Researcher: The binder covers a surface of a cyanophycean DUF4174 domain-containing protein that includes a hydrophobic N-terminal stretch, a tryptophan-bearing loop and an arginine-rich C-terminal helix.

The target is: MLIHPSILLLLLITATGYSIPNQFLDRGSGRLETAPTTNLVMAFNLNSYQWKNRLLLVFAPSENSPDYKRQMQLLKGQEAGFPERDLLLIEVFTEGTSRALGKTLDQADVDSIRKQFNINPQEFQTVLVGKDGKSKRRDQKPVLPEVIFQVIDAMPMRQREMHRGN

The starting binder is: MTFEELMNEVLPSDSPEAQEMKRLMRKIVRRIREHPEKYPLEGLDRDTVVEELMMILFDIAEEEGLELSGEFNRRFSEFLERILERLS

Predicted structure:
């Protein structure tokens, strides 16, 4: 969805105190005061990475999945490209030991992550998540790391990071 | 409706965090108004606009010596999304 020109107009008039008639702004619930998404009990919470890291989630039925093994083979030798882009690998298995940043994920975390991304327990999928916490790309087959890096490098925040030496 | 009224409708709380979020949002809007050539937002999709606004937030935080938590950043980006939704 593109930003409507009226947003620029609103930004220009707010410092002068002008009012905009309600018929232009009359929309439903935009409140943030209810916070069901603020979960203090979450043991592993992808929200803690929002605005700090990008995520490459690799979903598979198990570590023995041929697609998972192929994906890991494709990632071999590309490890330096991850920290350069603040990109973290998260491995989510329906059966077996799921991992994030060298830590084991418990089953509640695994189930929560799979539900969040609507991943069938028997499928392989990769999901690239931007720093905004949103899915940027999904692939149901192993993906070349170079393709993932190109998508990241086109992001506005990534381009600014590269210019600032971040 | 003024931008102040919109912010208060989207974020009616007077908590210290809510006050800080509104203060920082005012600075973001002022910076865009003072340097429109530096922040062209017209025609960008909503997710890209949120990214641009978050980058301005991070600039302001750095200038003020503020260290923003991941949870604050997440809630601020939700605040931005709600404002943009009301403007669309």
């Amino acid at each position: 969805m593109l930003i409507h020109p009226s947003i620029l107009l609103l930004l220009l008039i707010t410092a002068t105190g002008y009012s905009i008639p309600n018929q232009f702004l009359d929309r439903g619930s935009g409140r943030l005061e209810t916070a069901p998404t603020t979960n203090l009990v979450m043991a592993f919470n992808l929200n803690s990475y929002q605005w700090k890291n990008r995520l490459l989630l690799v979903f598979a039925p198990s570590e023995n999945s041929p697609d998972y093994k192929r994906q890991m083979q494709l990632l071999k030798g590309q490890e330096a490209g991850f920290p350069e882009r603040d990109l973290l690998l998260i491995e989510v298995f329906t059966e077996g030991t799921s991992r994030a940043l060298g830590k084991t994920l418990d089953q509640a975390d695994v189930d929560s992550i799979r539900k969040q991304f609507n991943i069938n327990p028997q499928e392989f999928q990769t999901v690239l998540v931007g720093k905004d916490g949103k899915s940027k790309r999904r692939d149901q087959k192993p993906v070349l790391p170079e393709v993932i890096f190109q998508v990241i490098d086109a992001m506005p925040m990534r381009q600014r990071e590269m210019h600032r030496g971040n | 409706m003024t931008f102040e009224e919109l912010m208060n409708e989207v974020l009616p709380s007077d908590s210290p965090e809510a006050q800080e979020m509104k203060r920082l949002m005012r600075k973001i809007v002022r910076r865009i108004r003072e340097h429109p050539e530096k922040y062209p937002l017209e025609g960008l999709d909503r997710d890209t606009v949120v990214e641009e606004l978050m980058m301005i937030l991070f600039d302001i935080a750095e200038e003020e010596g503020l260290e923003l938590s991941g949870e604050f950043n997440r809630r601020f980006s939700e605040f931005l999304e709600r404002i943009l939704e009301r403007l669309s």

Modeller: All structures and outcomes here are computed, not measured: each effect comes from comparing predicted interfaces. Each trial mutates the reference, meaning the best binder so far.

Researcher: What does T48->L/N73->L do, in helices 3 and 4?

Modeller: It comes out ahead in the prediction and becomes the reference. Binder L73 keeps asparagine's contact with target W51 and adds K52, while L48 lacks a steady partner. The pose shifts, and neither mutation can take the credit alone.

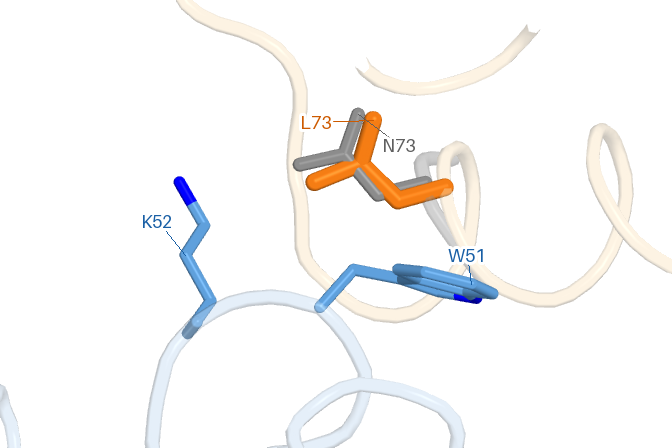
N73->L beside target W51 and K52, with the old side chain gray, the new one orange and target residues blue. These views use one predicted model apiece and draw its polar contacts as dashes; a bond that most other predictions lack is treated as absent in the text.

Researcher: And L6->K/R86->Q, in helices 1 and 4?

Modeller: Predicted affinity holds level, so the reference stays. Binder L6 only grazes target I20, and K6, R86 and Q86 make no lasting contact, which may explain the tolerance.

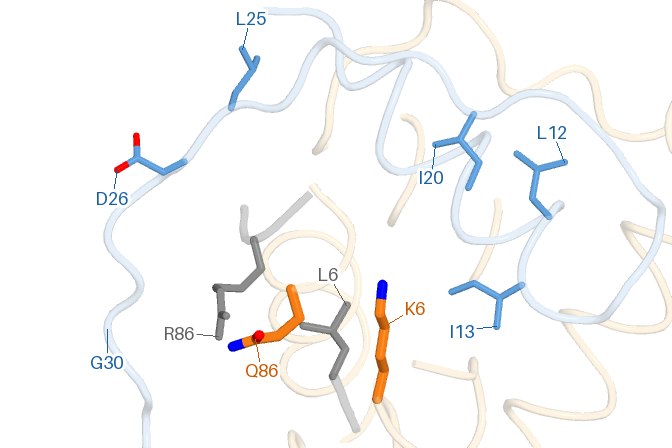
L6->K/R86->Q with target residues including I20, L25 and D26.

Researcher: What about F58->V in helix 3?

Modeller: The modelled interface deteriorates sharply. Phenylalanine rests against target W51 and M157, whereas valine holds neither and the pose moves. It is probably too short to span that hydrophobic surface.

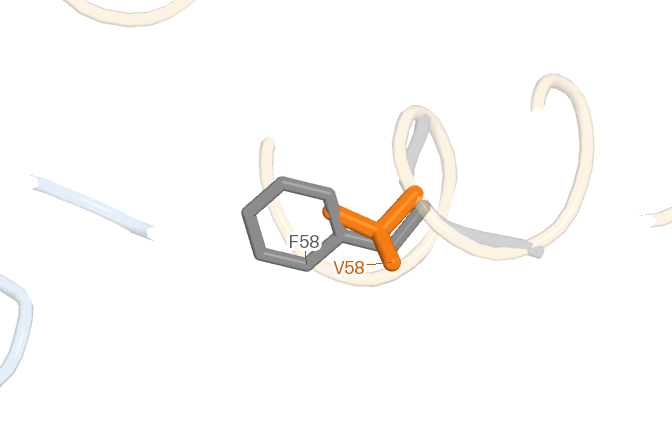
F58->V, with the old binder laid onto the new pose and no target residue near enough to draw.

Researcher: How does I32->V/F58->W fare?

Modeller: It is expected to be a weaker binder. Tryptophan still meets target W51 and M157, but in helix 2, V32 gives up packing on target I13 and merely brushes L11. Either the lost packing or the larger ring could be responsible.

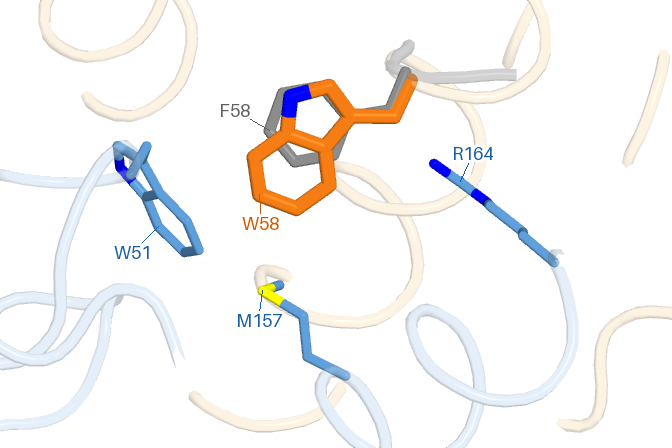
F58->W with target W51, M157 and R164.

Researcher: What happens with M55->V in helix 3?

Modeller: Predicted affinity rises, and this becomes the reference. Valine keeps methionine's contacts with target M157 and R160 and adds P156. Binder L48, E51 and E52 also settle against P156, although E52 loses its salt bridge to R160. A compact hydrophobic side chain seems to let the helix sit closer.

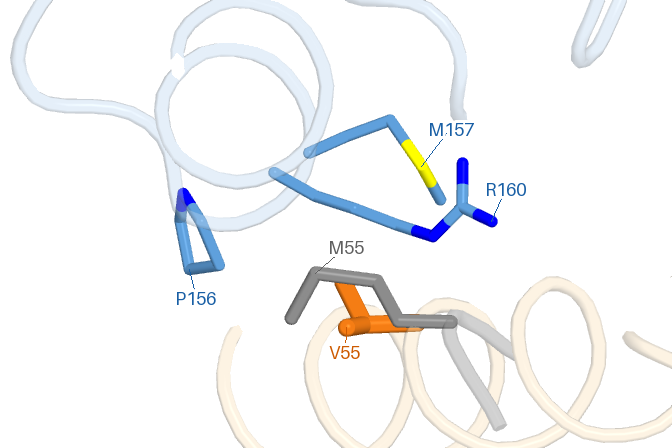
M55->V with target P156, M157 and R160.

Researcher: And R82->F in helix 4?

Modeller: The prediction is essentially unchanged, so arginine stays. The ring lies against target G30, R31 and L32, where arginine only skims G30 and L32. Extra contact evidently need not bring a gain.

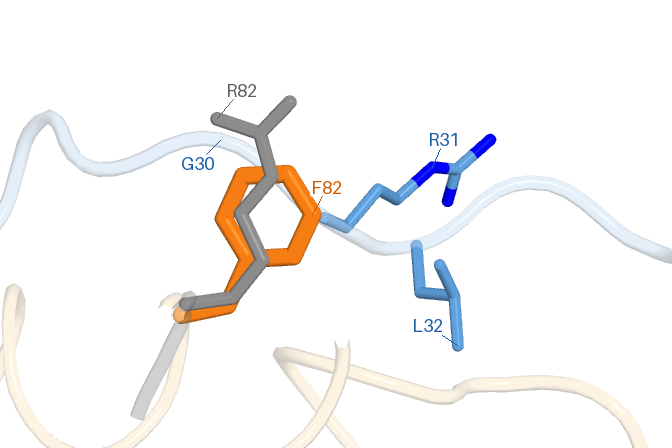
R82->F with target G30, R31 and L32.

Researcher: What does V55->E/L73->A do?

Modeller: It comes out far behind in the prediction. Binder A73 still touches target W51, but E55 trades valine's packing for a salt bridge to target R164 and a like charge near E161. I suspect the lost packing, though the pair leaves that open.

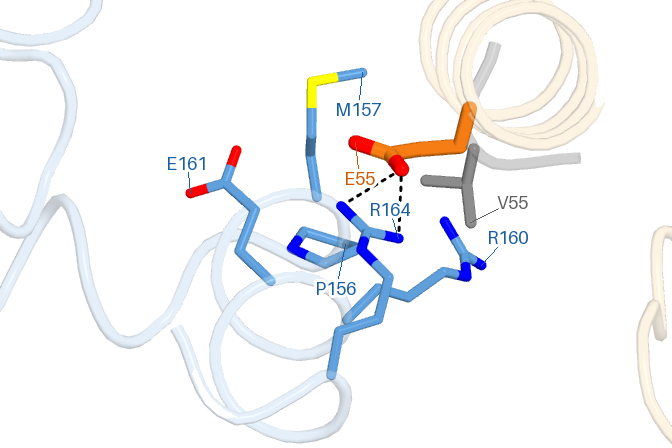
V55->E with target P156, M157, R160, E161 and R164.

Researcher: What about the loop mutations S13->A/E42->T?

Modeller: The two designs are about level by the score, and the reference stands. Neither position engages the target steadily, before or after.

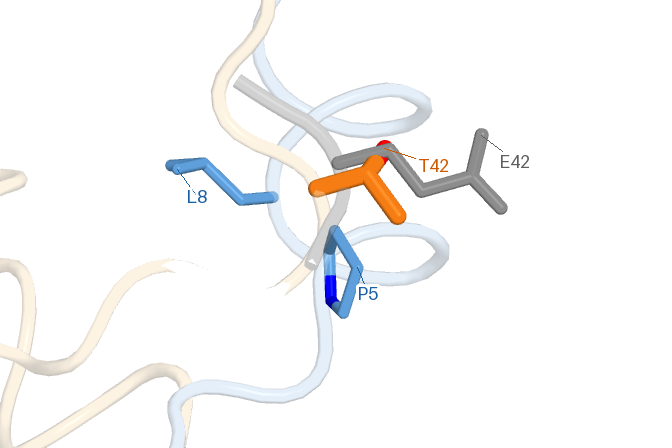
E42->T with target P5 and L8.

Researcher: And L73->N, restoring the starting residue?

Modeller: The modelled interface improves, making this the reference. Both side chains lie against target W51, so the contacts don't explain the gain. It hints that T48->L drove the first trial's result, but the surrounding design has changed since.

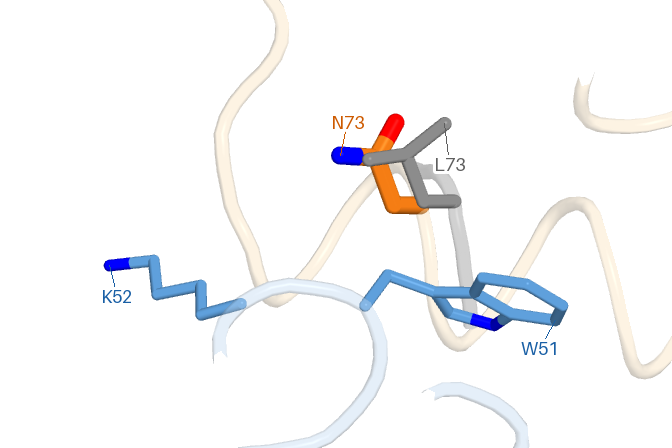
L73->N with target W51 and K52.

Researcher: How does V55->F fare?

Modeller: Predicted affinity falls steeply. The ring keeps target M157 and R160 and reaches E161 and R164, but leaves P156. Binder E51 also loses P156 and its hydrogen bond to the target's M157 backbone. The bulk probably prevents close seating.

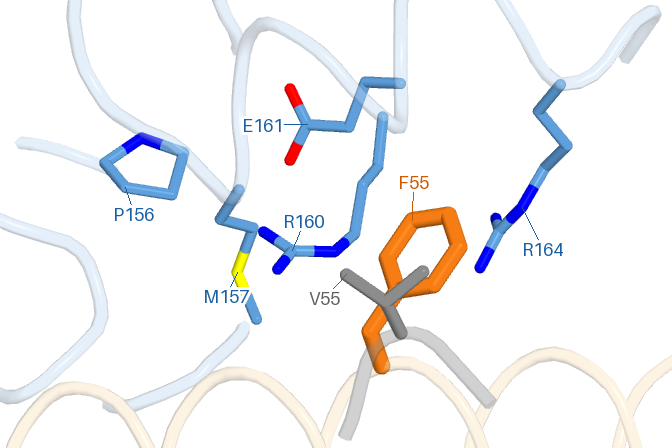
V55->F with target P156, M157, R160, E161 and R164.

Researcher: What about E17->Q in helix 2?

Modeller: The predicted result is much the same, so it is not kept. Neither side chain has a stable target partner, and the charge appears dispensable.

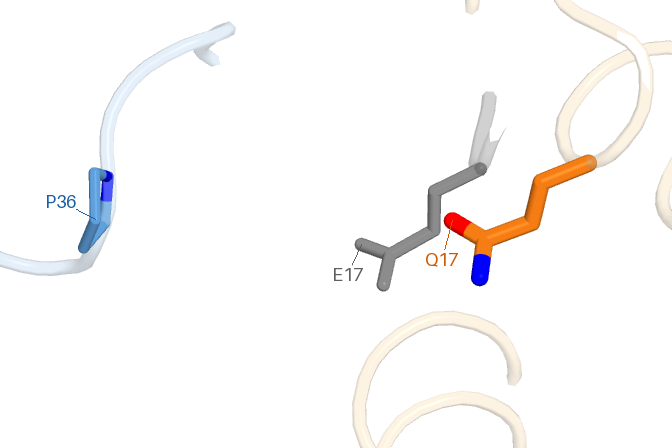
E17->Q with target P36.

Researcher: And L87->M, near the binder's end?

Modeller: Expected binding hardly changes, and leucine stays. As the pose shifts, methionine lies on target L9 and L10 instead of P5, L8 and L9. This greasy stretch seems to accept either flexible aliphatic side chain.

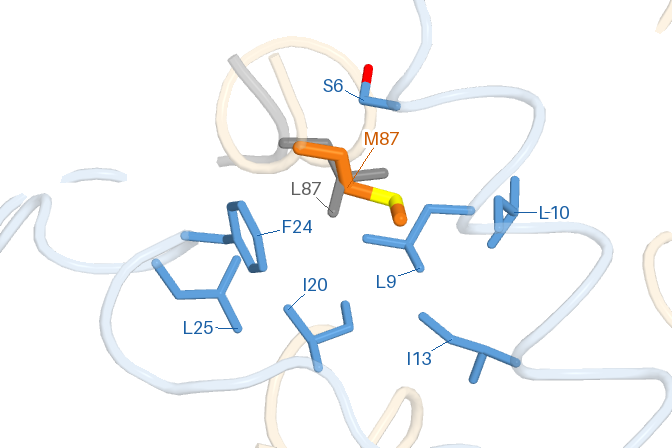
L87->M with target residues including L9, L10 and I13.

Researcher: What does V55->E do by itself?

Modeller: It is far inferior by the score. Glutamate keeps only M157 of valine's target partners and sits near the negative E161, while binder E51 and E52 lose target P156. This mutation alone is therefore costly, probably through repulsion and poorer packing.

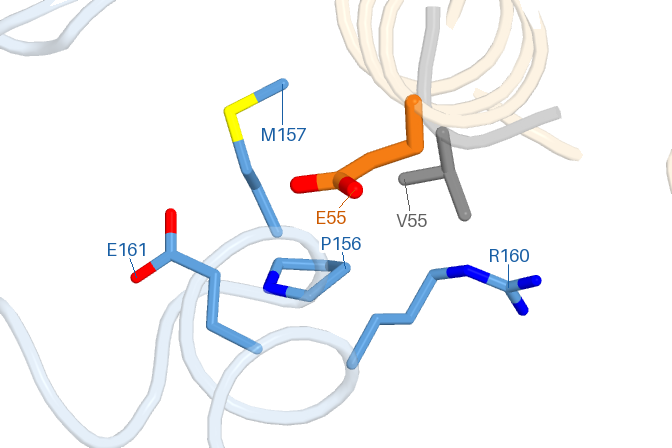
V55->E with target P156, M157, R160 and E161.

Researcher: How about E81->D/L87->F in helix 4?

Modeller: That comes out behind in the prediction. Binder D81 preserves the salt bridge to target K134, while F87 keeps target L8 but exchanges P5 and L9 for L12 and I20. Either the shorter acid or the rigid ring might strain the fit.

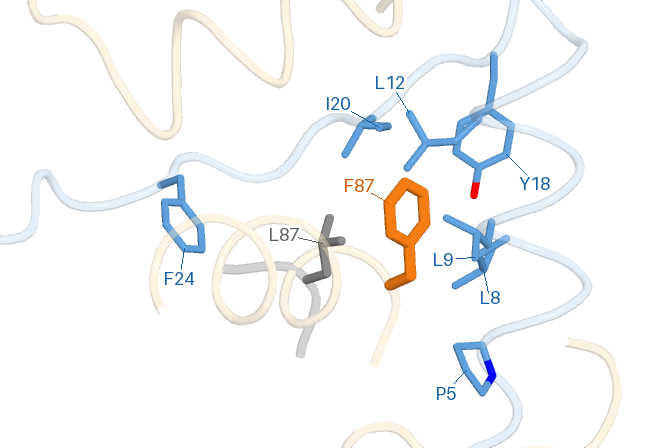
L87->F with target residues including L8, L12 and I20.

Researcher: And F58->V/R74->Y, in helices 3 and 4?

Modeller: It is expected to be a far weaker binder. In the reference, binder F58 contacts target M157 and R160, and binder R74 contacts N47 and Q50. The variant cannot be placed reliably, so its contacts are unknown. The earlier F58->V result suggests valine contributes.

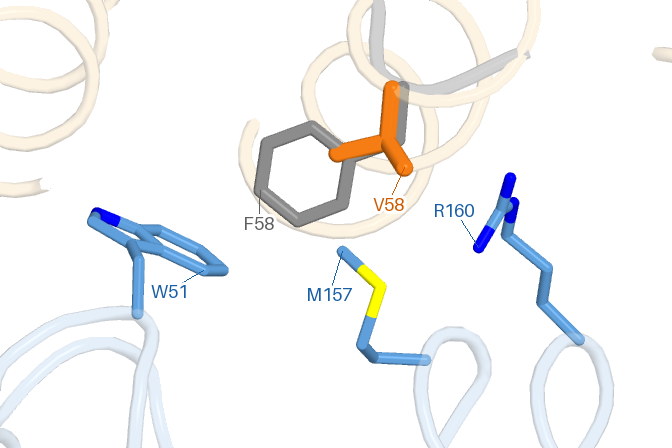
F58->V with target W51, M157 and R160, the variant laid onto the earlier design's pose.

Researcher: What happens with L11->E/E62->Q, in a loop and helix 3?

Modeller: The modelled interface deteriorates badly. Binder position 11 loses its packing on target A35, and position 62 swaps salt bridges to target R160 and R164 for hydrogen bonding to R164. Both losses plausibly matter, but they cannot be separated.

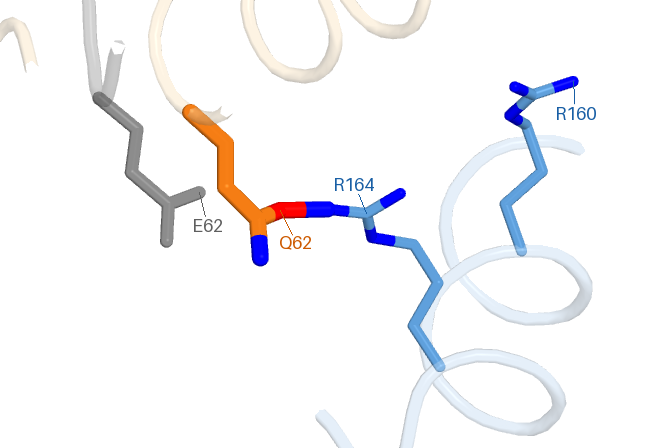
E62->Q with target R160 and R164.

Researcher: What about D59->G in helix 3?

Modeller: There is a large fall in predicted affinity. Aspartate forms a salt bridge with target R160, while glycine scarcely reaches R164, and binder F58 loses R160 too. Besides removing the charge, glycine may loosen the helix.

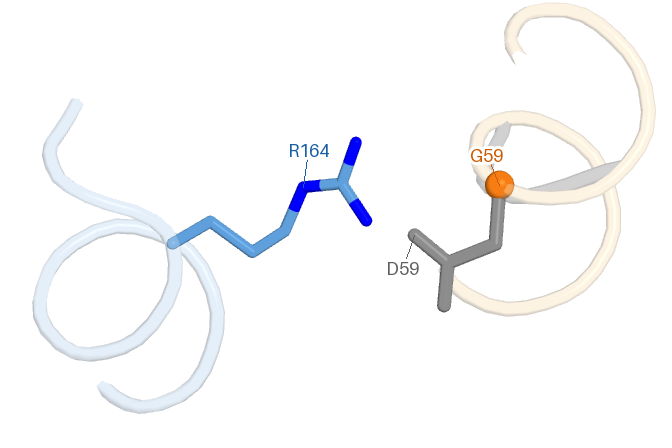
D59->G with target R164, the old binder laid onto the new pose.

Researcher: And R74->F alone?

Modeller: It lands far behind in the prediction. The ring keeps target Q50 but exchanges N47 for T37. Arginine's long, polar side chain probably suits these amide-bearing residues better.

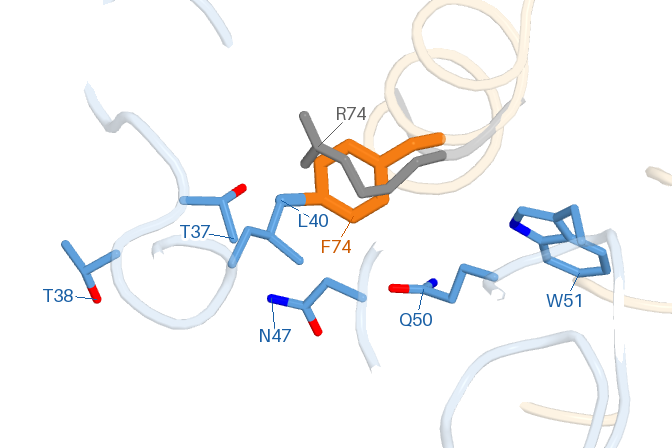
R74->F with target residues including T37, N47 and Q50.

Researcher: Which design is best overall, and what does this target want?

Modeller: The best carries T48->L/M55->V, with N73 restored. It is far superior to the start by the score, and its interface is confidently predicted.

Its sequence is: MTFEELMNEVLPSDSPEAQEMKRLMRKIVRRIREHPEKYPLEGLDRDLVVEELMVILFDIAEEEGLELSGEFNRRFSEFLERILERLS

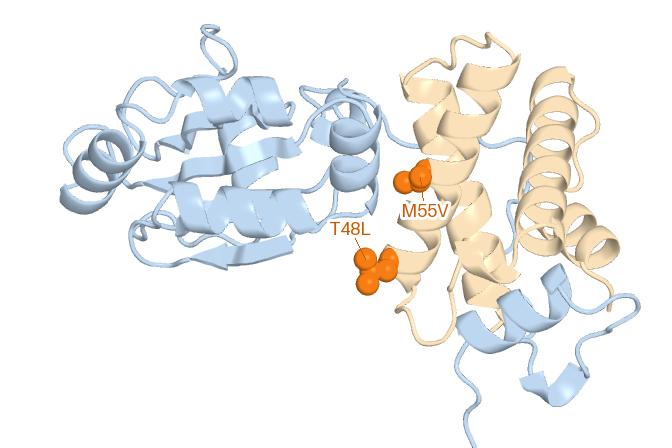
The final complex, with the target pale blue, the binder pale orange and side chains differing from the start as orange spheres.

Modeller: The predictions favor close packing of binder helix 3 against target P156, M157 and R160, with compact, hydrophobic valine at 55 and phenylalanine at 58. Binder L48 joins that patch, though its contribution is never isolated. They also favor acidic partners for target R160 and R164, most clearly binder D59 and less certainly E62. On helix 4, they prefer asparagine to leucine at 73, beside target W51, and arginine at 74, against target N47 and Q50. Binder positions 13, 17, 42 and 82 tolerate the substitutions tried, and 87 accepts leucine or methionine. They argue against glutamate or phenylalanine at 55, valine at 58, glycine at 59 and phenylalanine at 74.